# Mutating a minibinder against a bacterial transglutaminase-like protein

The target was a transglutaminase-like domain-containing protein from bacteria.

Target sequence: MSDRISTQAPVLDGQNLEPTLAPSYFIDSDNAAVQTFAEGVVGNGGDDIDRGVQLYYAVRDSIRYDPYDINCTPEGFRASTCLERARGFCITKAALLAASARAVGIPSRVGYGDVRNHLATPRLIEFMGTDEFVFHGYTELSLEGRWVKATPAFNLSLCERFGVLPLEFDGREDSLFHPYDAAGRRHMEYVRQRGSYDEIPFDDIMAAFHKYYPRAMERGFRVQDADFESDAGQDSNSQEGQSLEQQ

Starting binder sequence: MNPDDAISRTDLIRLAQSDDPDERREAFPRYVRITRRRIPELIRRFPASVPRNAREYGPDSPETLRRIAESRDRLVRIVRAKLQLIAYYGSQL

Backbone model:
């Protein structure tokens, strides 16, 4: 009989931590593949900080960030779907980290903020109609009695193609967008905080996507005949005549 | 008590993004000081991972060696990223 997780600390601020440990529809930590993934990553050793850090890097780098193909259905937003496809974006990758954390007994939840100058290609900006991303997702992990924010969206290879610093996570301090990239240029910035949730607020996200990205939603949030990482590599060259916007 | 501990990392990032140059001027040196302090804390945690992995997976197993190398490589990347941010924010002073 497995013991309760190491987070048997008292309920803080009168809050029951069970909702941040229990599986939910989108954060489906009881899914067998999610459990196998999480357990394989953390192994049998380490404390919860070690485990949280291991899960962060596994999700960040094992799941490609691909905003050219966002399945805007309940099934498409499940953590297990993100894992199965090895593709996601900020919202679904944050949910996968949360689900993986719950699967190994780490309380977790998802949080959102609106980001300007989102990491994007010219093709994505045209497709979405804006350089702002509403409901940009991150994960909160309860580690050593504190909620710590982690942003697993952008995989290492993608960061290399864009020439930006990847987000590192040490399990102790928030890992959020920095205002400057590797070259010191102004970069992604949070323009609004939308708070933290025990479950993906799917209906609110869809309402916001329909409001802010009506063209992308009409097209099923799919960019045809293009590859996001390939486009990112061309943008780092900064030559418009040689930039590969899919013509 | 270090007064720099009174502000969250999230709030420092927001001040560093401010259009108000007085807020940026306050945030940048605090960010540098806090980040410099964290580097030795991270380095001190690494040595404990070696006997833990050896006990868990066997002292010379490929799994033990892989996990130790991954932990070392991760530490190096985190420290490098913190040093890059220190250099950037320090250049704005």

Every structure and every effect on binding described here was calculated, and none was measured.

Mutant 1. The binder was mutated from K to V at position 82, in helix 3, where the lysine formed a salt bridge with target D170. The mutation was predicted to impair binding, and the starting design remained the incumbent. The mutant could not be placed reliably on the target. Valine is short and uncharged, so it probably left the acidic D170 without a partner.

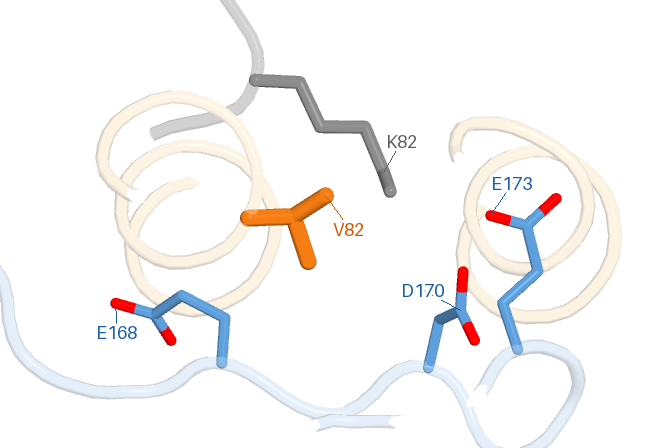
K to V at position 82, overlaid on the earlier pose near target E168, D170 and E173, with the old side chain gray, the new one orange and target residues blue. Here and below, any dashes link polar atoms that lie close in one sampled model; only those that persist from model to model count as bonds in the text.

Mutant 2. Helix 3 received two mutations, R to S at position 67 and Y to Q at position 88. Binder R67 had only grazed target G40 to G43 and Q54, while binder Y88 lay against target Y180 and G184. Computed binding went down, and neither mutation was kept. No dependable pose emerged. Losing the aromatic ring was a plausible cause, but its effect could not be separated from that of the serine.

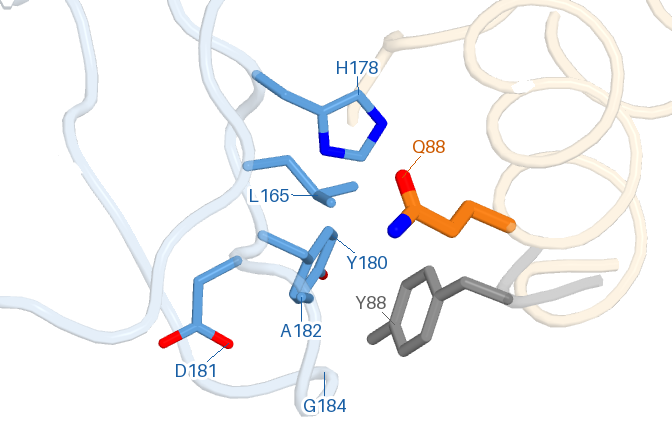
Y to Q at position 88, with target L165, H178, Y180 and G184 among the residues shown.

Mutant 3. The mutation was Y to F at position 88, taking the hydroxyl off the ring that rested on target Y180 and G184. It was predicted to stabilize the complex, and this mutant became the incumbent. Binder F88 kept both contacts and added target H178 and L244. Elsewhere, binder Y89 settled against target H178 and binder T10 gained a hydrogen bond to target K149, although binder Y31 lost its bond to target H178. A purely nonpolar ring probably suited this patch because a hydroxyl is costly to bury without a partner.

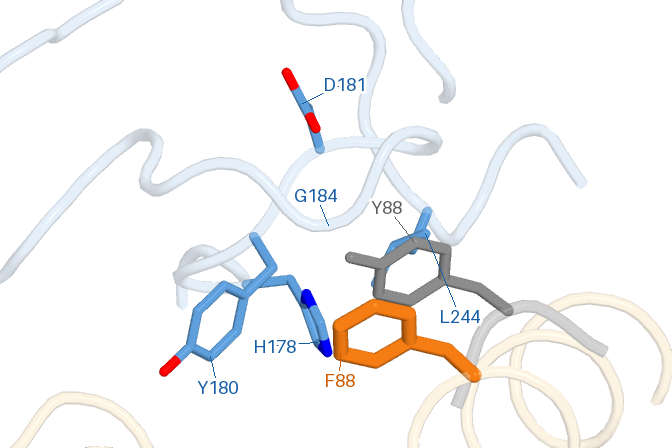
Y to F at position 88, beside target H178, Y180, G184 and L244.

Mutant 4. Helix 1 was changed from T to M at position 10. The threonine had hydrogen-bonded to target K149 and D174, with a further bond from its backbone to D174. The result was a large predicted loss, so threonine stayed. The modelling gave no trustworthy arrangement of the two proteins. Methionine lacks a hydroxyl and is longer, which may have made it a poor fit between these charged residues.

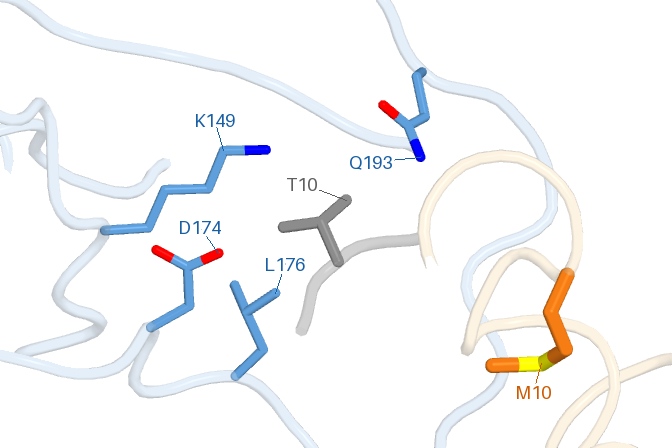
T to M at position 10, overlaid on the earlier pose near target K149, D174 and L176.

Mutant 5. The mutation was R to K at position 9, in helix 1, where the arginine formed a salt bridge with target E173 and leaned on target D174. Computed binding went up, and the new incumbent carried both K9 and F88. The lysine still touched target D174 and now hydrogen-bonded to its backbone. Binder I13 gained contact with target Y190, while binder T10 gave up its bonds to target D174. The slimmer side chain may have let helix 1 sit better while keeping a positive charge beside the acidic loop.

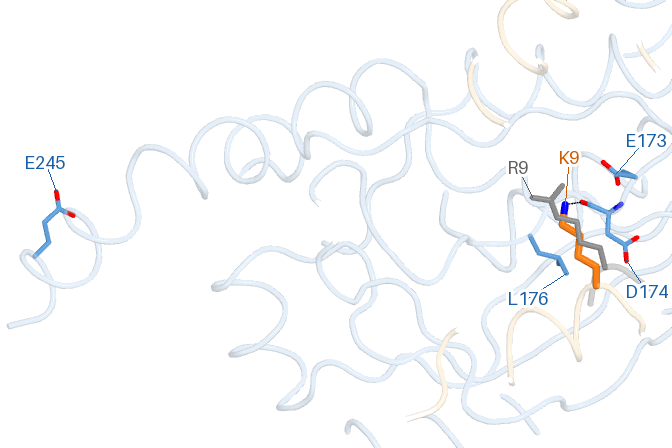
R to K at position 9, with target E173, D174, L176 and E245.

Mutant 6. Helix 1 was mutated from Q to M at position 17. The glutamine had rested on target P179 and E189 and hydrogen-bonded to the backbone of target Y190, while its own backbone bonded to target R186. This mutation was expected to hurt and was dropped. Methionine preserved all of these contacts except the bond to Y190. That pointed to the glutamine amide as the useful feature, since a nonpolar side chain of similar size could replace the packing but not the hydrogen bond.

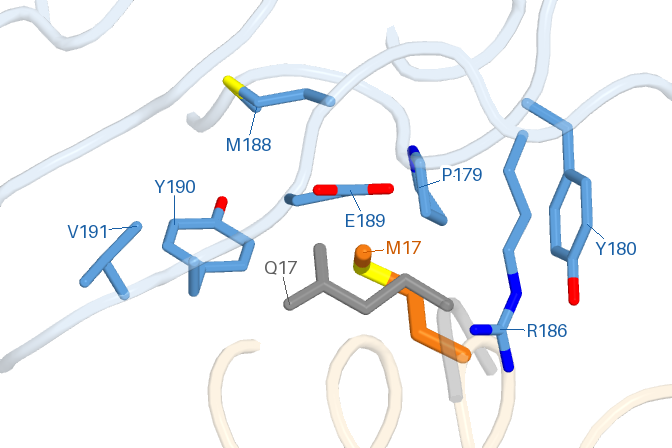
Q to M at position 17, near target P179, R186, E189 and Y190.

Mutant 7. The mutation was A to L at position 16, in helix 1, where the alanine's backbone hydrogen-bonded to target Y180. It was predicted to destabilize the complex severely, and the incumbent stood. Leucine made no lasting contact with the target. Binder I13 lost target L176 and Y190, and binder T10 lost its bond to target K149. New salt bridges from binder R45 to target D47 and E144 did not compensate. The added bulk probably kept helix 1 from lying close to the target.

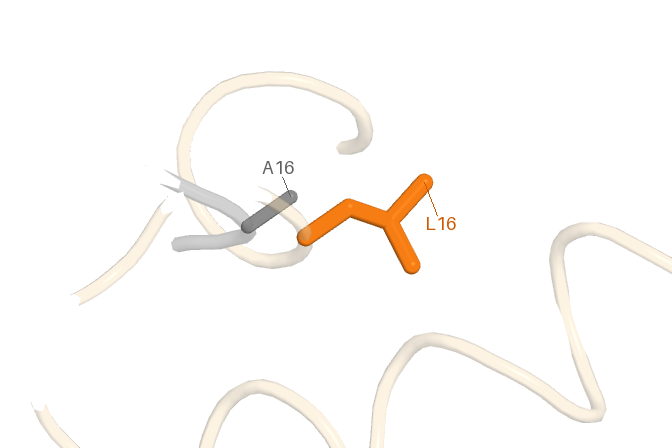
A to L at position 16, with no target residue near enough to be drawn.

Mutant 8. This mutant combined Q to M at position 17 with R to L at position 72, in helix 3. Binder Q17 had engaged target P179, R186, E189 and Y190, whereas binder R72 had no regular partner on the target. Computed binding fell sharply, and both mutations were discarded. The methionine now touched only target H187, the leucine made no persistent contact, and binder F88 lost target H178. The drop exceeded that for the methionine alone, suggesting an indirect cost from the leucine that its own contacts did not explain.

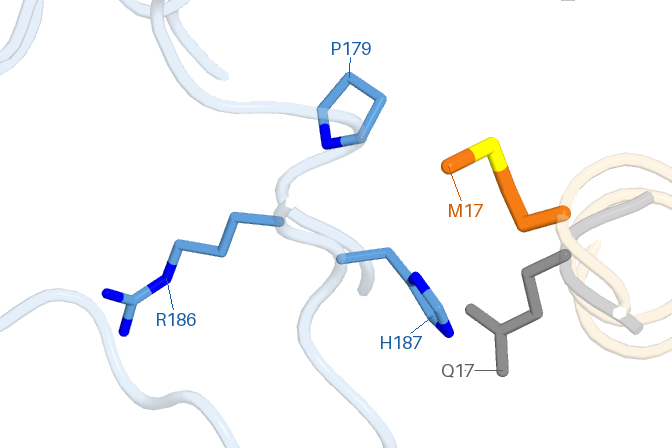
Q to M at position 17, with the old binder overlaid on the new pose near target P179, R186 and H187.

Mutant 9. The mutation was L to R at position 65, a helix 3 site with no consistent target contact. Computed binding was essentially unchanged, and the incumbent was retained. The arginine found no partner on the target either. The position probably tolerated such a different side chain because it lay outside the interface.

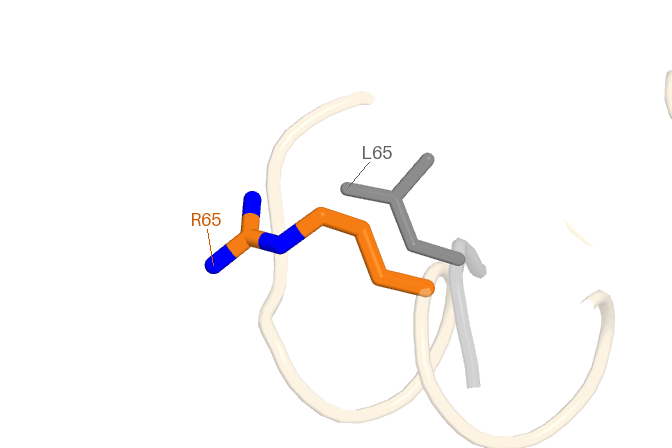
L to R at position 65, with no target residue close enough to appear.

Mutant 10. Helix 3 took two mutations, E to R at position 70 and R to L at position 77. Binder E70 had no stable contact with the target, while binder R77 lay against target E168 and formed a salt bridge with it. The pair was predicted to impair binding greatly and was not adopted. The mutant's placement was too uncertain to read contacts from. Removing the charge next to target E168 was the more obvious suspect, although this mutant alone could not assign the blame.

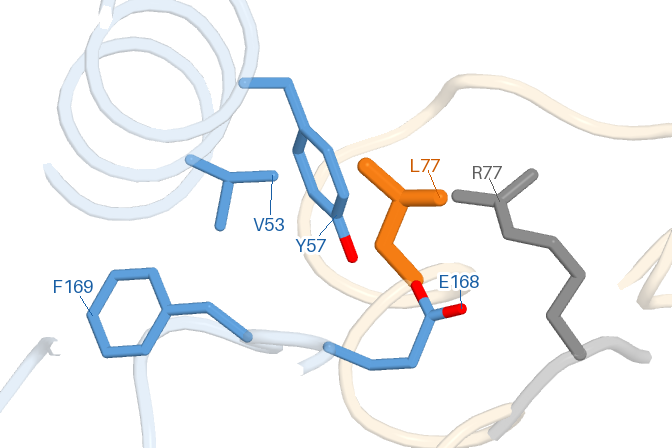
R to L at position 77, overlaid on the earlier pose near target V53, Y57, E168 and F169.

Mutant 11. Helix 2 was mutated from R to I at position 38, where the arginine touched target E173 and made a salt bridge to it. A large predicted loss followed, so arginine stayed. The binder shifted on the target, and the isoleucine lay against target R172 and E173 with no charge to offer. Binder E41 and R45 found new salt bridges, to target R172 and D47 respectively, but binder K9 and T10 lost their holds on target D174 and K149. The original salt bridge had probably helped to position the whole binder.

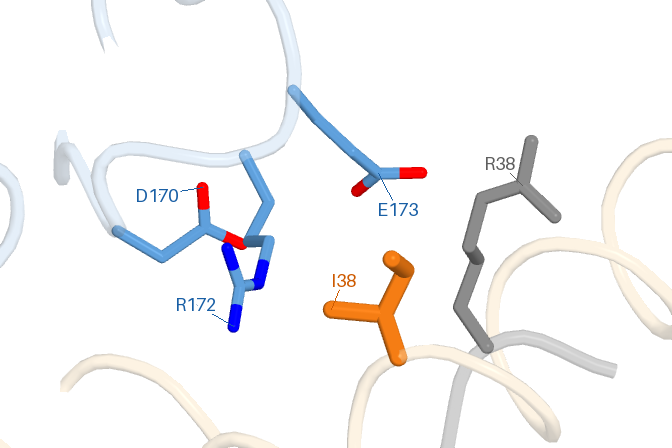
R to I at position 38, beside target D170, R172 and E173.

Mutant 12. The mutation was F to Y at position 88, restoring the starting residue with binder K9 now present. The phenylalanine had been in contact with target H178, Y180 and G184. Computed binding went down steeply, and the incumbent kept F88. Tyrosine held on to Y180 and G184 but not H178, and binder Q17 and D19 both lost their links to target R186. Together with mutant 3, this suggested that the hydroxyl was unwelcome with either residue at binder position 9.

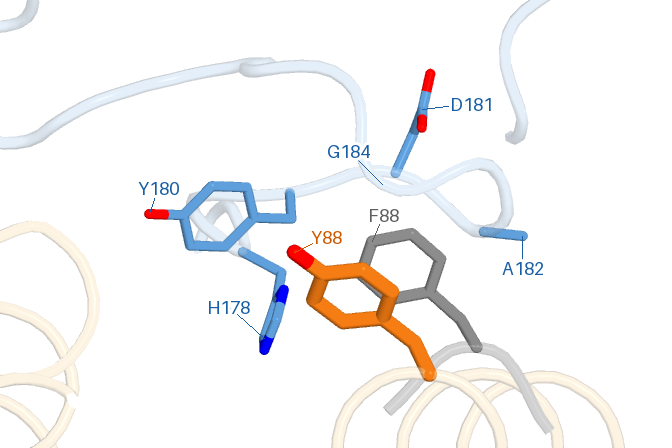
F to Y at position 88, with target H178, Y180 and G184 among the residues shown.

Mutant 13. Two mutations went into helix 2, P to R at position 29 and Y to L at position 31. Binder P29 had no lasting target contact, and binder Y31 just brushed target H178. Together they were expected to hurt, and neither was carried forward. Neither new side chain engaged the target steadily. Binder R38 lost its salt bridge to target E173, binder F88 lost target H178, and binder Q17 switched its hydrogen bond from the backbone of target Y190 to that of P179. Either mutation might have altered how helix 2 sat within the binder.

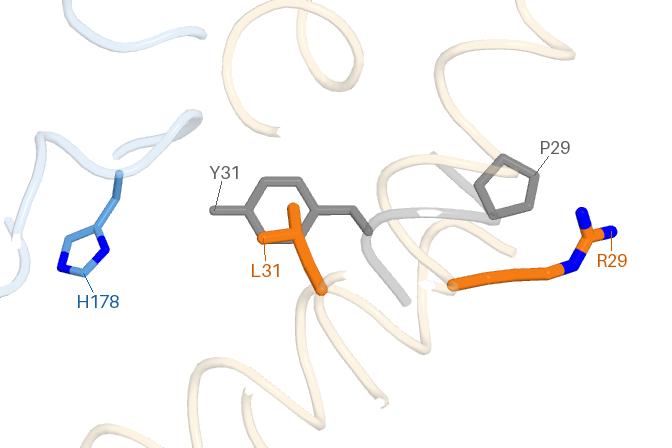
Y to L at position 31 and P to R at position 29, shown with target H178.

Mutant 14. Here Q to M at position 17 was paired with T to S at position 64, in helix 3. Binder Q17 had contacted target P179, R186, E189 and Y190, while binder T64 had no regular target contact. The complex was predicted to be strongly destabilized, and the incumbent stayed. Methionine touched only target P179 and Y180, and serine remained outside the interface. Binder I13 lost target L176, and binder A16 lost its bond to target Y180. Helix 1 again seemed to suffer without the glutamine, though it was unclear why adding the serine deepened the loss.

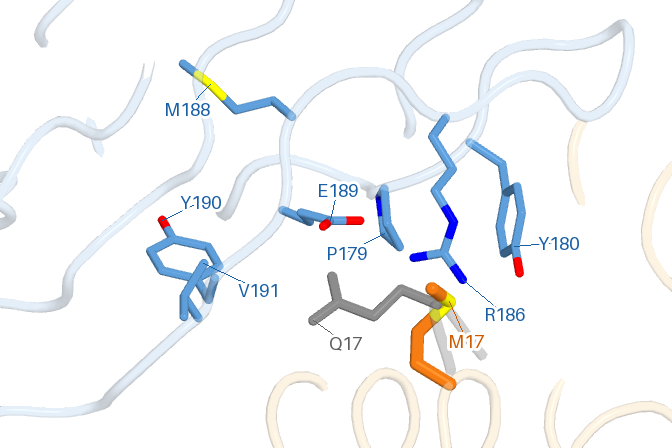
Q to M at position 17, among target P179, Y180, R186, E189 and Y190.

Mutant 15. The mutation was Y to H at position 57, in the binder loop between helices 2 and 3, where the tyrosine hydrogen-bonded to the backbone of target G45. It was expected to hurt considerably and was rejected. Histidine made no sustained target contact. Binder L42 lost target D170, and binder R52 lost its salt bridge to target D50, while binder R45, S49 and R67 gained polar contacts with target E144, D50 and N44 respectively. The loop seemed to have rearranged, but these exchanges did not explain the size of the loss.

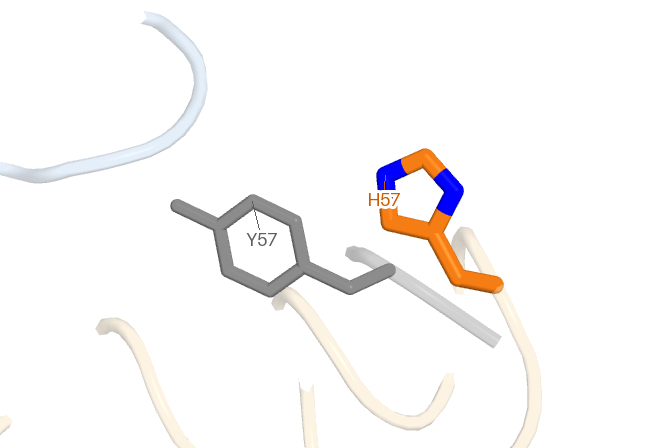
Y to H at position 57, with the old binder overlaid on the new pose and no target residue near enough to be drawn.

Mutant 16. The single mutation R to L at position 77 replaced the helix 3 arginine that touched target E168 and formed a salt bridge with it. Computed binding dropped heavily, and the incumbent was unchanged. As with mutant 10, no reliable pose was found, so the leucine was enough for a large predicted loss without the mutation at binder position 70. A nonpolar side chain was probably ill suited to a site beside a glutamate.

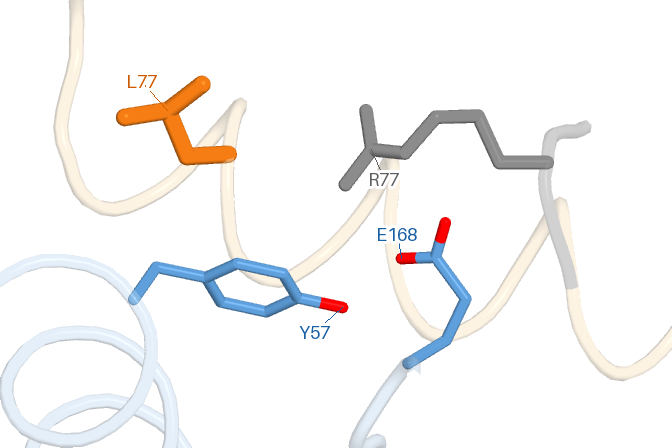
R to L at position 77, overlaid on the earlier pose beside target Y57 and E168.

Mutant 17. This mutant joined A to L at position 16 with I to K at position 78, in helix 3. The backbone of binder A16 had bonded to target Y180, and binder I78 had nestled against target E168 and D170. The outcome was a large predicted loss, and both mutations were set aside. The binder had no well-defined position on the target. Lysine might seem a natural partner for two acidic residues, but the leucine had already caused a large predicted loss alone, so the lysine's own effect remained unknown.

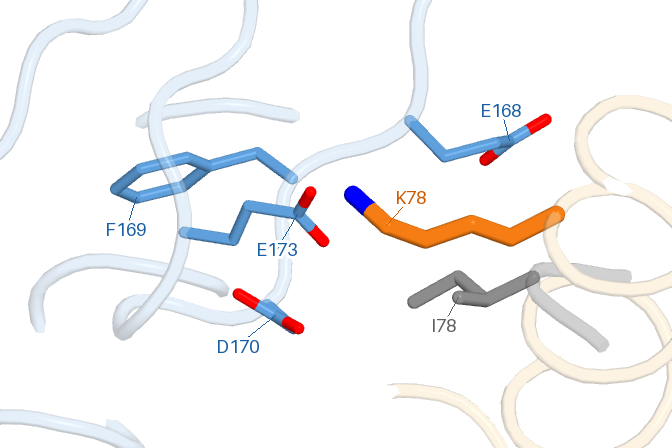
I to K at position 78, near target E168, F169, D170 and E173.

Mutant 18. The mutations were L to I at position 42, in helix 2, and Y to I at position 57, in the following loop. Binder L42 had rested on target D170, and binder Y57 had hydrogen-bonded to the backbone of target G45. The pair was predicted to improve binding, and this mutant became the incumbent. Binder I42 only skimmed target D170, and binder I57 had no steady partner on the target. Binder R45 gained a salt bridge to target E144 and a backbone hydrogen bond to target R172, and binder F46 met target V53. Meanwhile binder R52, R74 and R77 lost contacts with target D50, V53 and E168 respectively. The benefit was probably indirect and could not be credited to either mutation alone. It also showed that losing the bond to target G45 was not a sufficient explanation for mutant 15.

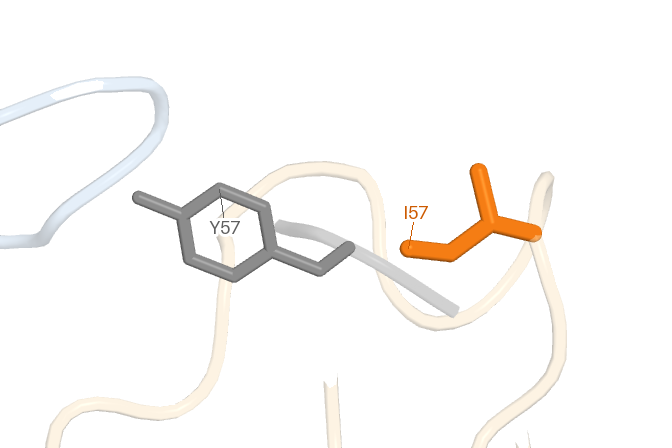
Y to I at position 57, with the old binder overlaid on the new pose and no target residue close enough to appear.

Mutant 18 was the best design overall. It carried R to K at position 9, L to I at position 42, Y to I at position 57 and Y to F at position 88. Its computed binding was far better than that of the starting design, and its interface was modelled with confidence.

Final binder sequence: MNPDDAISKTDLIRLAQSDDPDERREAFPRYVRITRRRIPEIIRRFPASVPRNAREIGPDSPETLRRIAESRDRLVRIVRAKLQLIAFYGSQL

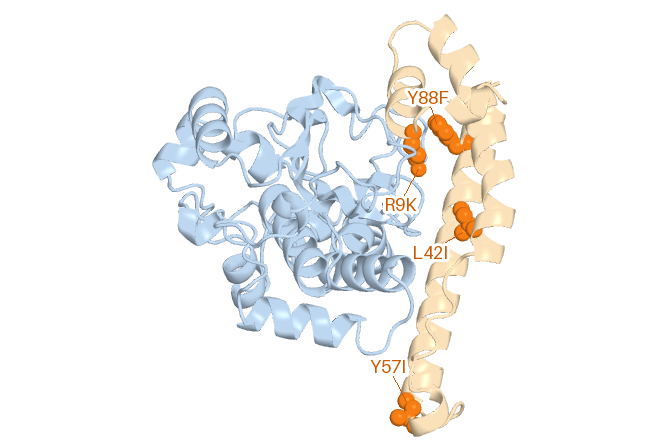
The whole final complex, with the target pale blue, the binder pale orange and the side chains that differ from the start as orange spheres.

The predictions favored a binder that met the target's acidic stretch from E168 to D174 with positive side chains. In the final model, binder K9, R38 and K82 all formed salt bridges with target E173, and binder R45 paired with target E144. Lysine was preferred to arginine at binder position 9. Arginine was also favored over leucine at binder position 77, although it ended up near target R60 and without its bridge to target E168.

Beside that stretch, the predictions favored nonpolar packing. Phenylalanine suited binder position 88 better than tyrosine, covering target H178, Y180 and G184, with binder L85 and Y89 also on target H178. Along helix 1, binder I13 lay on target L176 and Y190, and the preferred residues were a small polar threonine at position 10, a compact alanine at 16 and a glutamine at 17 that could bond to the backbone of target Y190. Isoleucines at binder positions 42 and 57 were supported only as a pair.

The changes to avoid, according to the predictions, were nonpolar replacements at binder positions 10, 17, 38, 77 and 82, extra bulk at 16, histidine at 57 and a ring hydroxyl at 88.